# Remodeling a nanobody against a Nudix hydrolase domain-containing protein

## The surface under the binder

The target was a bacterial Nudix hydrolase domain-containing protein, and the binder was a nanobody. The nanobody covered a patch near the target's C-terminal end, built mostly from helices and edged by short loops. Much of the patch is small and greasy, rich in alanine, leucine and proline, but a few charged side chains interrupt it. All structures and binding outcomes described here were computed by a prediction model; none was measured at the bench.

Target sequence: MRDELIQIVDENNREIGTAPRRRMRAEVLIHRACYILVSNSAGELLLQRRTLTKDIYPGALEVAAGGVVLAGESYELSAARELAEELGICGVELRRRFDHFHDAPDNRVWGRVYTCTWDGRLILQPEEVSEAFFLPPAEALARCRCEPSTPDGRVILERLLAQPAGE

Starting nanobody sequence: QVQLQESGGGLVQAGGSLRLSCVASGRISRISLLVWFRQAPGKERKFVAAILRGSTAYAESVKGRFTISRDNAKNTVHLQMNSLKPEDTAVYYCHSFDLETKEEYWGKGTQVTVSS

A model of the two together, with the target as the first chain:
Amino acid sequence: MRDELIQIVDENNREIGTAPRRRMRAEVLIHRACYILVSNSAGELLLQRRTLTKDIYPGALEVAAGGVVLAGESYELSAARELAEELGICGVELRRRFDHFHDAPDNRVWGRVYTCTWDGRLILQPEEVSEAFFLPPAEALARCRCEPSTPDGRVILERLLAQPAGE
Amino acid sequence: QVQLQESGGGLVQAGGSLRLSCVASGRISRISLLVWFRQAPGKERKFVAAILRGSTAYAESVKGRFTISRDNAKNTVHLQMNSLKPEDTAVYYCHSFDLETKEEYWGKGTQVTVSS
Repeated sequence: MRDELIQIVDENNREIGTAPRRRMRAEVLIHRACYILVSNSAGELLLQRRTLTKDIYPGALEVAAGGVVLAGESYELSAARELAEELGICGVELRRRFDHFHDAPDNRVWGRVYTCTWDGRLILQPEEVSEAFFLPPAEALARCRCEPSTPDGRVILERLLAQPAGE
Repeated sequence: QVQLQESGGGLVQAGGSLRLSCVASGRISRISLLVWFRQAPGKERKFVAAILRGSTAYAESVKGRFTISRDNAKNTVHLQMNSLKPEDTAVYYCHSFDLETKEEYWGKGTQVTVSS
């Protein structure tokens, strides 16, 4: 398996180099990740359920699509790539909402949170996503707090919904 | 510091209505998620309805029959339950979660029993 090259940054999110994914994980290097919350035009949020075959958080609810930003890849390009791969979503406008630095002993990542709107058909990646559905924001948050869900997605949703209304 | 107290439960025949109230002993932030859950005997606690600012949400089994509302002046959340069915029988719990402080509170529950 080819080891991906990851974009490495400093504590201020300035690019300082690249590293193979294994080295980034082993040395806990600061890197970048994108998070995309998808809404429909009725204002409902997309939730997806991870397959039972995932090696972390199997069967858990996940409110944000996304992943690690590769070397030479912008946040926006990474977000578009992840949306297409996971959900079959293409050609959407990504609205940047905020950056979030997660600084833990085993993971240090500058996250960038996007929102987008999608009313079309979803094409789920069957090895990763078992179901997807749109829910009102209050329900999405309530379910993520009372059912198993990804902890980073839950924190990002809470932060997004705590902000003043964006309309 | 905040205590939640549910009231308005009781015994009702199928097709009837009840209005549950949840009163907070202190001020609940405008950016709090307020939720009604219910738990039937021997079952897991399940989501019923939620309200966050202008967003409301309902479990599919109660859509069109139940309405959640909030009275900020009285620090109160209501659940209007119409067209009640025996499967609605449960202890109903009020829950609040402040999105800024991460503080959360639970009420002790109120019994709703729907007879056929």

Residues in both proteins are numbered sequentially along the chains shown, so the nanobody numbers do not follow an antibody scheme.

On the target, the helical part of the patch comprises Pro137, Ala138, Glu139, Leu141, Ala142, Arg145, Glu158, Leu161 and Ala162, while Pro136, Gln163 and Pro164 lie in loops. The starting nanobody met it with all three CDRs and some framework. In CDR1, Leu33 packed against Ala138, Leu141 and Ala142. In CDR2, Ala50, Leu52 and Ala57 made nonpolar contacts, while the side chains of Arg53 and Ser55 hydrogen-bonded to the target's backbone. In CDR3, Phe97 and Leu99 packed around Arg145, Glu158 and the neighboring leucines, Lys102 formed a salt bridge with Glu158, and Glu104 formed one with Arg145. From the framework, Phe47 touched Glu139 and Ala142, and Phe37 touched Cys146.

## R53W/S55F

Modeling suggested that, upon R53W/S55F, two substitutions in CDR2, the binder lost a great deal of affinity for the target. Arg53 had hydrogen-bonded to the backbone of Leu161 and Gln163, and Ser55 to the backbone of Ala138. With Trp53 and Phe55 in their place, the model could not settle on a placement for the nanobody, so there were no new contacts to compare. Two polar side chains had become large aromatic ones, which probably cost those backbone hydrogen bonds. The variant does not show which substitution did more harm. The starting design remained the baseline.

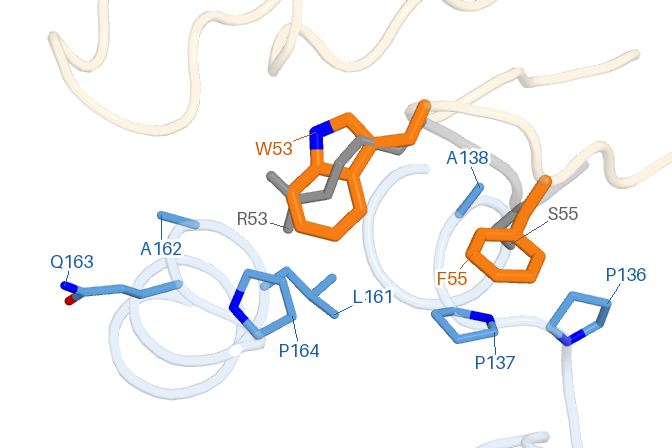
Close-up of R53W/S55F, with the old side chains in gray, the new ones in orange and target residues Pro136, Pro137, Ala138, Leu161, Ala162, Gln163 and Pro164 in blue. The close-ups each come from a single predicted structure, whose polar contacts are dashed; some don't hold up in repeat predictions, and the text doesn't count them.

## I31V/E100L

Versus the baseline, I31V/E100L, with one substitution in CDR1 and one in CDR3, was predicted to bind better. Ile31 had made only marginal contact with the target's Ala162, and Glu100 had no steady partner at all. In the variant, both Val31 and Leu100 packed against Ala162. Exchanging a charged side chain for a nonpolar one beside an alanine is a plausible source of the gain, but the substitutions were made together and their shares cannot be separated. This variant became the new baseline.

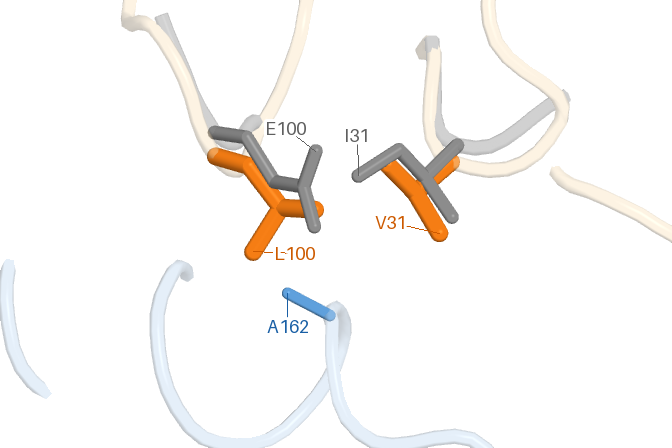
Close-up of I31V/E100L beside target residue Ala162.

## G54R/T101S

Checked in silico, G54R/T101S, which altered CDR2 and CDR3, looked like an upgrade in predicted binding. The contacts do not explain why. Neither Gly54 nor Thr101 had held a steady contact with the target, and neither Arg54 nor Ser101 acquired one. The first substitution added a positive charge and the second trimmed a small polar side chain, but nothing in the modeled interface ties either change to the improvement. The pair was carried forward into the baseline.

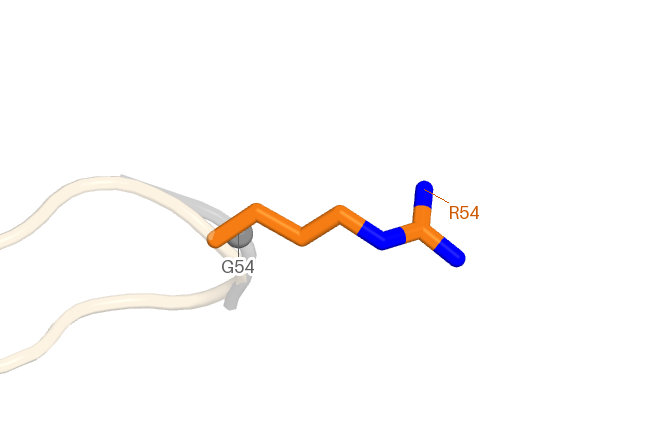
Close-up of G54R, where no target residue is close enough to be drawn.

## V31W/S55W

Scoring of V31W/S55W, which placed a tryptophan in CDR1 and another in CDR2, put its predicted binding below the baseline. Trp31 still packed on Ala162, as Val31 had. Ser55 had touched Pro137 and Ala138 and hydrogen-bonded to the backbone of Ala138; Trp55 instead packed on Pro137 and Leu161, without the hydrogen bond.

Other contacts changed as well. Arg53 lost its hydrogen bond to the backbone of Ala162, Ala57 its contact with Ala138, and Leu100 its packing on Ala162. In exchange, Val35 reached Ala142, Phe47 reached Glu139 and Ala50 reached Ala138. The added aromatic bulk probably did not repay the lost polar contacts, though the pair leaves the blame unassigned. The baseline was unchanged.

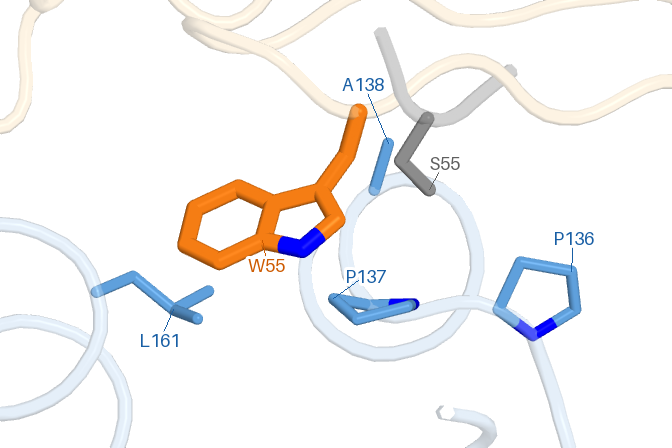
Close-up of S55W with target residues Pro136, Pro137, Ala138 and Leu161.

## L33R

Binding after L33R, a single substitution in CDR1, was predicted to be far weaker. Leu33 sat in a nonpolar part of the interface, packed on the target's Ala138, Leu141 and Ala142. With Arg33, the model no longer gave a trustworthy bound arrangement. The likely reason is that a long, positively charged side chain is poorly suited to a spot surrounded by alanine and leucine. Leu33 was kept.

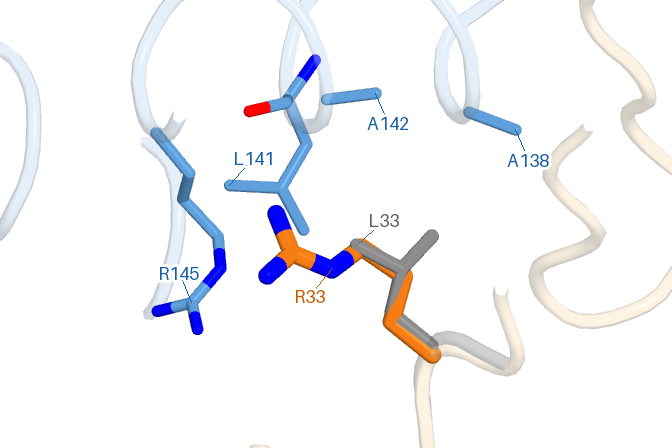
Close-up of L33R, laid onto the earlier design's pose, with target residues Ala138, Leu141, Ala142 and Arg145.

## L52K/R53Y

From what the model said, L52K/R53Y, a pair of neighboring CDR2 substitutions, likely diminished binding severely. Leu52 had packed on Ala138 and Leu161. Lys52 kept the contact with Leu161 and added a hydrogen bond to that residue's backbone, but no longer packed on Ala138. Arg53 had hydrogen-bonded to the backbone of Leu161, Ala162 and Gln163, whereas Tyr53 found no steady contact.

The whole nanobody also shifted on the target. Val31 came away from Ala162, and Ser55 lost both its packing on Pro137 and its hydrogen bond to Ala138. New contacts from Val35 to Ala142, Phe47 to Glu139 and Ala57 to Pro136 did not make up the difference. Losing the arginine's hydrogen bonds probably contributed, but the two substitutions were not tested apart. Neither was adopted.

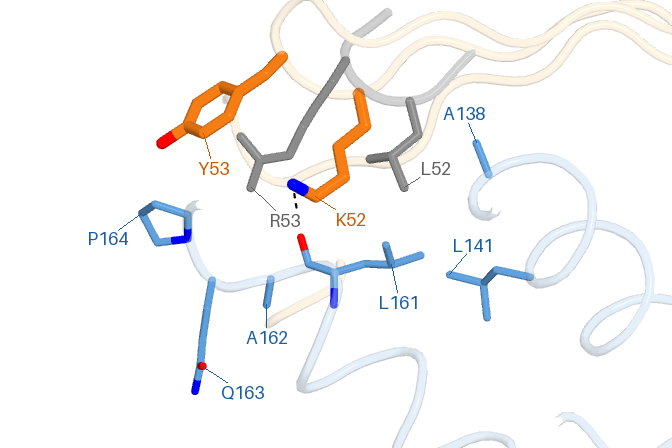
Close-up of L52K/R53Y with target residues Ala138, Leu141, Leu161, Ala162, Gln163 and Pro164.

## A57G

Modeling suggested that, upon A57G in CDR2, the binder gained affinity for the target. Ala57 had packed on Ala138 and Glu139, while Gly57 only grazed Pro136 and Glu139, so the position itself gave up contact. The neighborhood gained some: Phe47 packed on Glu139, Ala50 packed on Ala138, and the backbone of Tyr58 hydrogen-bonded to Glu139. A plausible reading is that the smaller residue made room for its neighbors to meet the target. Gly57 entered the baseline.

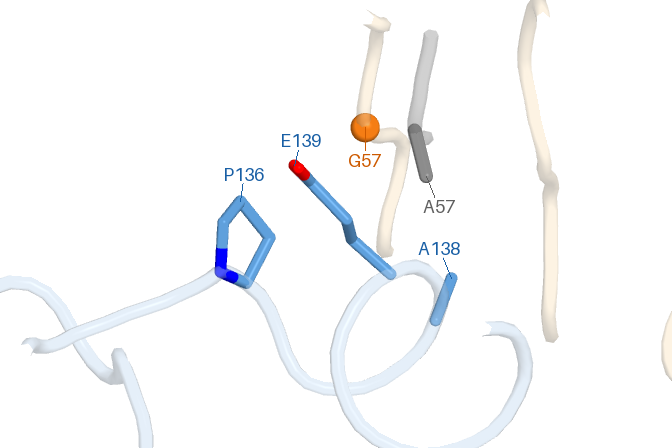
Close-up of A57G with target residues Pro136, Ala138 and Glu139.

## F97Q/L99I

Versus the baseline, F97Q/L99I, two substitutions in CDR3, was predicted to bind worse. Phe97 had packed on Arg145 and Glu158. Gln97 stayed on Arg145, adding a hydrogen bond, but lost Glu158. Ile99 packed on the same four residues as Leu99 had: Leu141, Glu158, Leu161 and Ala162. Elsewhere, Glu104 lost its salt bridge with Arg145. That loss, together with the smaller nonpolar surface at position 97, may account for the drop, but the pair does not isolate either substitution. The baseline kept Phe97 and Leu99.

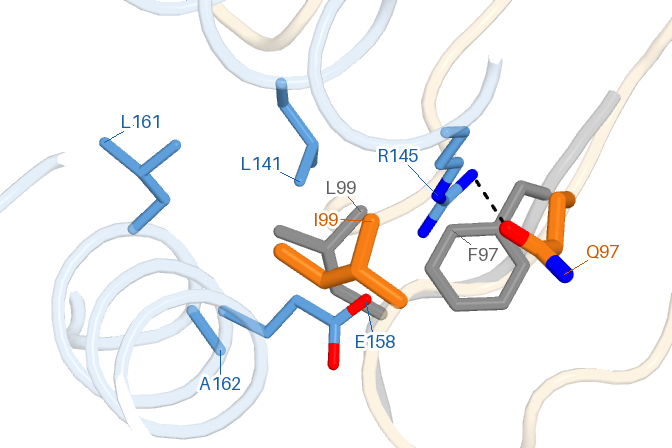
Close-up of F97Q/L99I with target residues Leu141, Arg145, Glu158, Leu161 and Ala162.

## A50F

Checked in silico, A50F in CDR2 looked like a severe downgrade in predicted binding. Ala50 had packed on Ala138, and Phe50 covered both Ala138 and Glu139. Val35 and Phe37 also gained contact with Ala142. Against that, Val31 lost Ala162, Leu33 lost Ala138, and Arg53 lost its hydrogen bond to the backbone of Gln163. The larger ring probably crowded the interface and cost contacts around it. Ala50 stayed in the baseline.

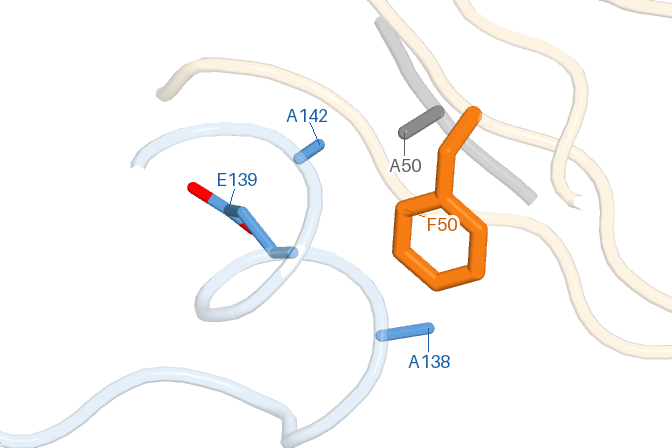
Close-up of A50F with target residues Ala138, Glu139 and Ala142.

## G57D

Scoring of G57D, a return to CDR2 position 57, placed its predicted binding far below the baseline. Gly57 had only brushed Pro136 and Glu139. Asp57 packed on Pro136, and Val35 gained Ala142, but Val31 lost Ala162 and Ser55 lost both Pro137 and its hydrogen bond to the backbone of Ala138. Aspartate is larger than glycine and carries the same negative charge as nearby Glu139, and either property could have worked against it. Gly57 was retained.

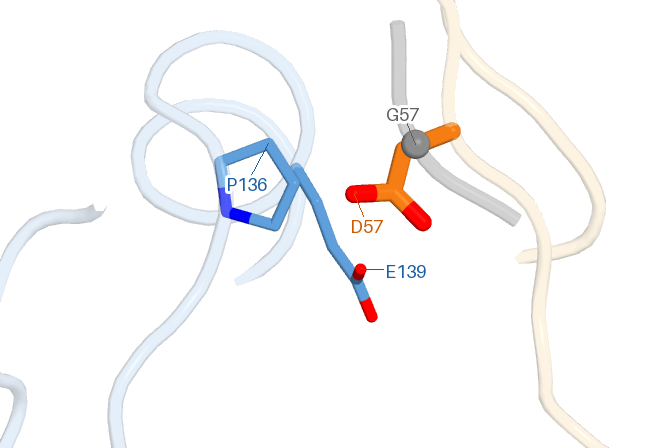
Close-up of G57D with target residues Pro136 and Glu139.

## F97W/K102F

Binding after F97W/K102F, both in CDR3, was predicted to be weaker. Trp97 preserved the packing of Phe97 on Arg145 and Glu158 and added a hydrogen bond to Glu158. Lys102 had formed a salt bridge with Glu158, while Phe102 made only slight contact with it. Losing the positive charge opposite an acidic residue is the likelier cause, though the two substitutions were not separated. The baseline did not change.

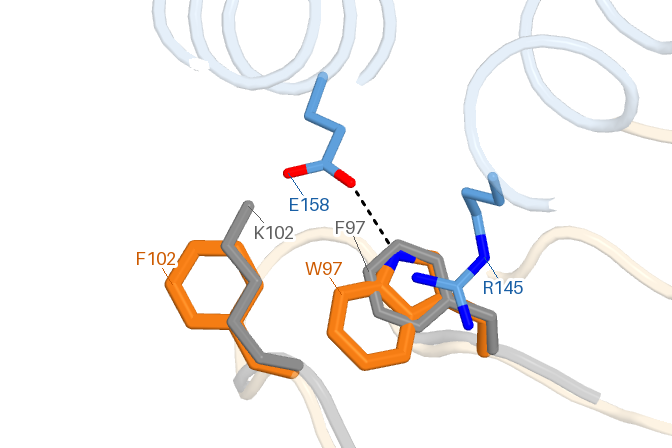
Close-up of F97W/K102F with target residues Arg145 and Glu158.

## E104D

From what the model said, E104D in CDR3 likely had almost no effect on binding. Glu104 had formed a salt bridge with the target's Arg145, and Asp104 formed it too. The shorter side chain kept the negative charge, which probably explains the near-identical result. With nothing gained, Glu104 remained in the baseline.

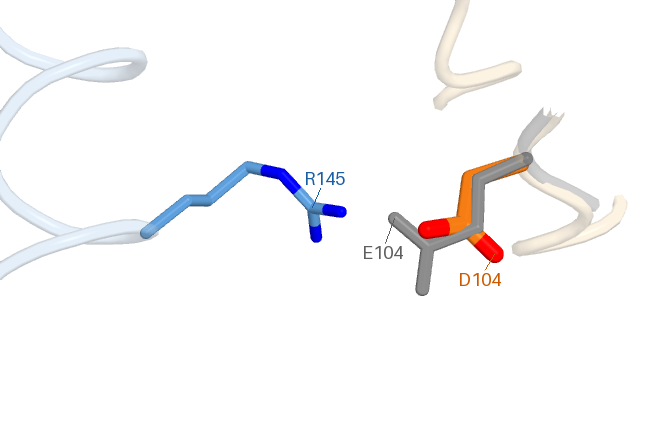
Close-up of E104D with target residue Arg145.

## R53K

Modeling suggested that, upon R53K in CDR2, the binder retained about the same affinity for the target. Arg53 had hydrogen-bonded to the backbone of Leu161, Ala162 and Gln163. Lys53 kept the bonds to Leu161 and Gln163 and gave up only the one to Ala162. Both side chains are long and positively charged, which probably let lysine stand in. The arginine was kept.

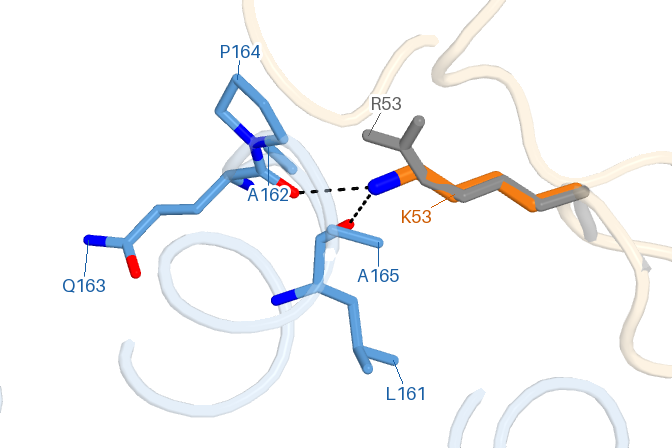
Close-up of R53K with target residues Leu161, Ala162, Gln163, Pro164 and Ala165.

## L33K

Versus the baseline, L33K in CDR1 was predicted to bind far worse. Leu33 had been packed on Ala138, Leu141 and Ala142, and with Lys33 the model again failed to place the nanobody reliably. As with arginine at this position, a charged side chain probably fits badly among nonpolar neighbors. Leu33 stayed.

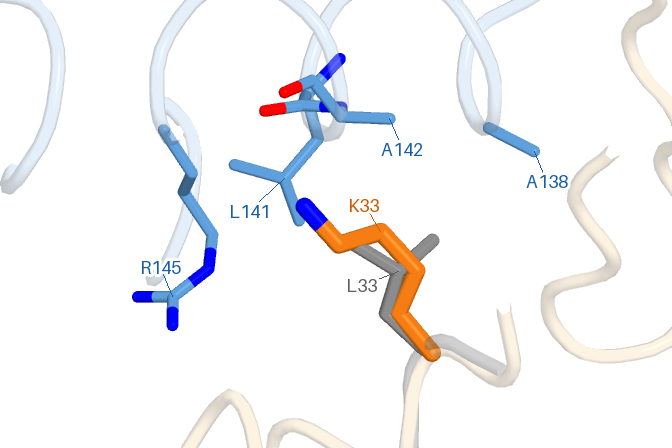
Close-up of L33K, laid onto the earlier design's pose, with target residues Ala138, Leu141, Ala142 and Arg145.

## L100I

Checked in silico, L100I in CDR3 looked like a wash, with predicted binding about equal to the baseline's. Leu100 had packed on Ala162, and Ile100 touched it only lightly. The two side chains are equally nonpolar and similar in size, which may be why the weaker contact mattered so little. Leu100 was carried on.

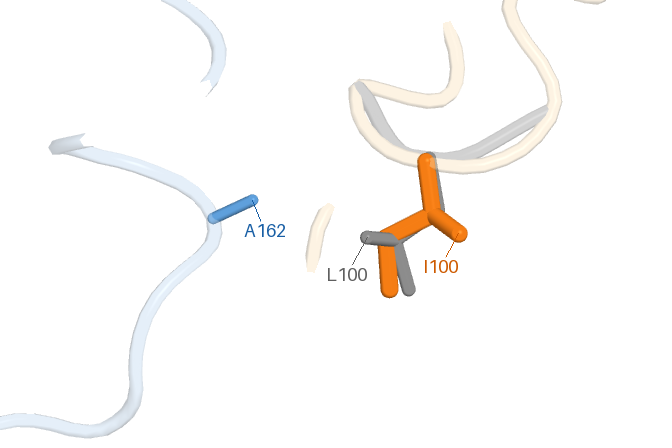
Close-up of L100I with target residue Ala162.

## L99E

Scoring of L99E, also in CDR3, placed its predicted binding far below the baseline. Leu99 had packed on Leu141, Glu158, Leu161 and Ala162. Glu99 touched only Glu158 and Ala162, and the neighboring Leu100 lost its own packing on Ala162. A negative charge had replaced a nonpolar side chain beside leucines and an acidic residue, a likely reason for the loss. Leu99 was retained.

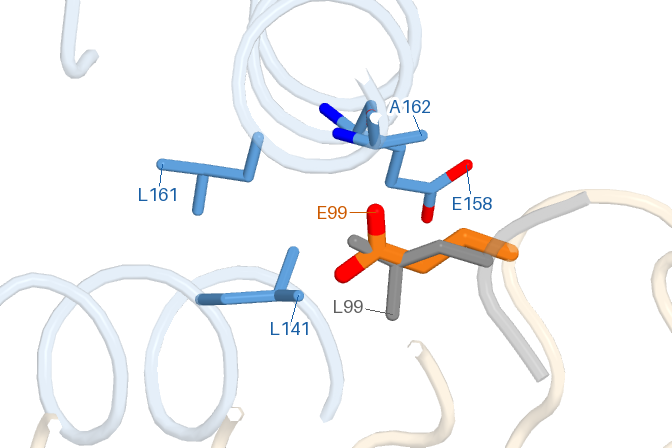
Close-up of L99E with target residues Leu141, Glu158, Leu161 and Ala162.

## V31T

Binding after V31T in CDR1 was predicted to be about the same. Val31 had packed on Ala162, while Thr31 made only glancing contact, and Arg53 lost its hydrogen bond to the backbone of Gln163. Threonine is close to valine in size, which may have softened the effect of a more polar side chain. The baseline kept Val31.

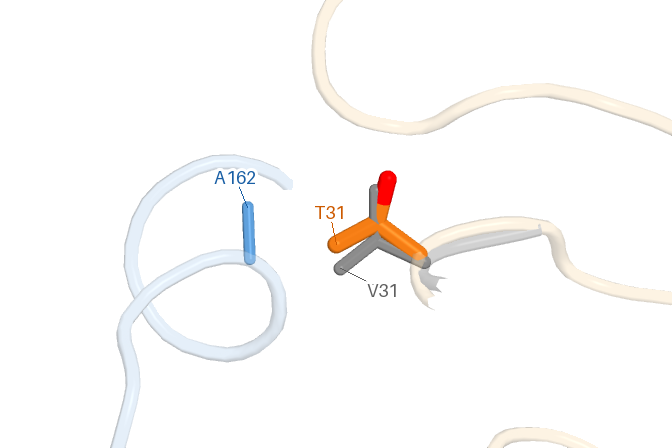
Close-up of V31T with target residue Ala162.

## L33W/S55G

From what the model said, L33W/S55G, spanning CDR1 and CDR2, likely diminished binding severely. Leu33 had packed on Ala138, Leu141 and Ala142; Ser55 had packed on Pro137 and hydrogen-bonded to the backbone of Ala138. No dependable pose emerged for the variant. Trp33 is much bulkier than leucine, and Gly55 has no side chain with which to make serine's hydrogen bond. Either change could have contributed, and the pair does not say which dominated. The baseline again stood.

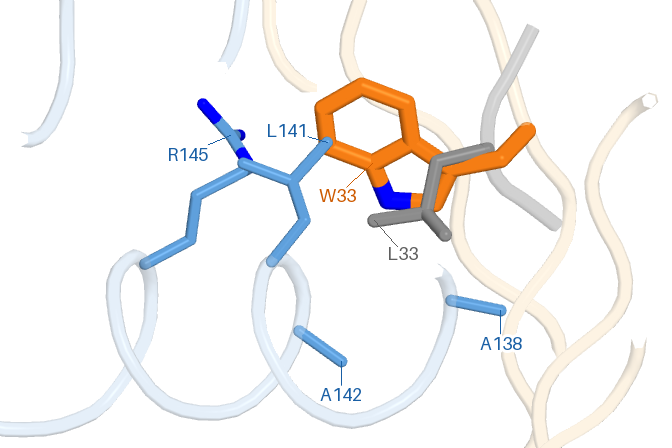
Close-up of L33W, laid onto the earlier design's pose, with target residues Ala138, Leu141, Ala142 and Arg145.

## The resulting design

The best design overall was therefore the baseline established by A57G. It differed from the starting nanobody by I31V, G54R, A57G, E100L and T101S, and it was predicted to bind far better than that starting point, with a confidently modeled interface.

Final nanobody sequence: QVQLQESGGGLVQAGGSLRLSCVASGRISRVSLLVWFRQAPGKERKFVAAILRRSTGYAESVKGRFTISRDNAKNTVHLQMNSLKPEDTAVYYCHSFDLLSKEEYWGKGTQVTVSS

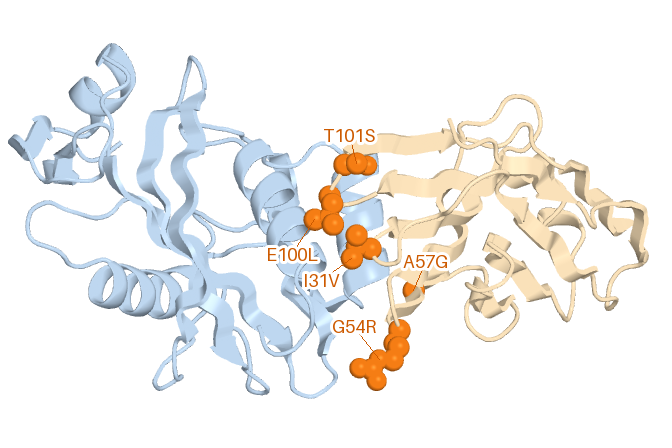
The whole final complex, with the target in pale blue, the binder in pale orange and the side chains that differ from the start shown as orange spheres.

## What this surface asks of a binder

The predictions favored a nonpolar center. Leu33 met Ala138, Leu141 and Ala142, and either positive charge there was heavily penalized; tryptophan also did badly, though only alongside S55G. Leu99 served the neighboring stretch around Leu141, Leu161 and Ala162, where glutamate was strongly disfavored. Isoleucine kept the same contacts there but was tried only with F97Q, so its own effect is unknown.

In CDR2, the predictions favored small residues at positions 50 and 57. Phenylalanine at 50 and aspartate at 57 were both strongly disfavored, while glycine at 57 improved on alanine. Position 53 called for a long, positively charged side chain able to hydrogen-bond to the backbone around Leu161 and Gln163, and arginine and lysine served about equally. Serine at 55 is worth keeping for its hydrogen bond to the backbone of Ala138. Every variant that replaced it fared worse, although each also carried a second substitution.

At the charged edge, an acidic residue at 104 suited Arg145, and aspartate matched glutamate. Lys102 paired with Glu158, and Phe97 packed across Arg145 and Glu158; both look worth preserving, but they were altered only in pairs. Around Ala162, positions 31 and 100 were more forgiving: threonine replaced valine, and isoleucine replaced leucine, with little predicted change. The benefit of G54R/T101S remains unexplained, so it offers no general rule.

Overall, the predictions favored keeping charge out of the nonpolar center, avoiding bulk at positions 50 and 57, and retaining the charged pairings at the rim.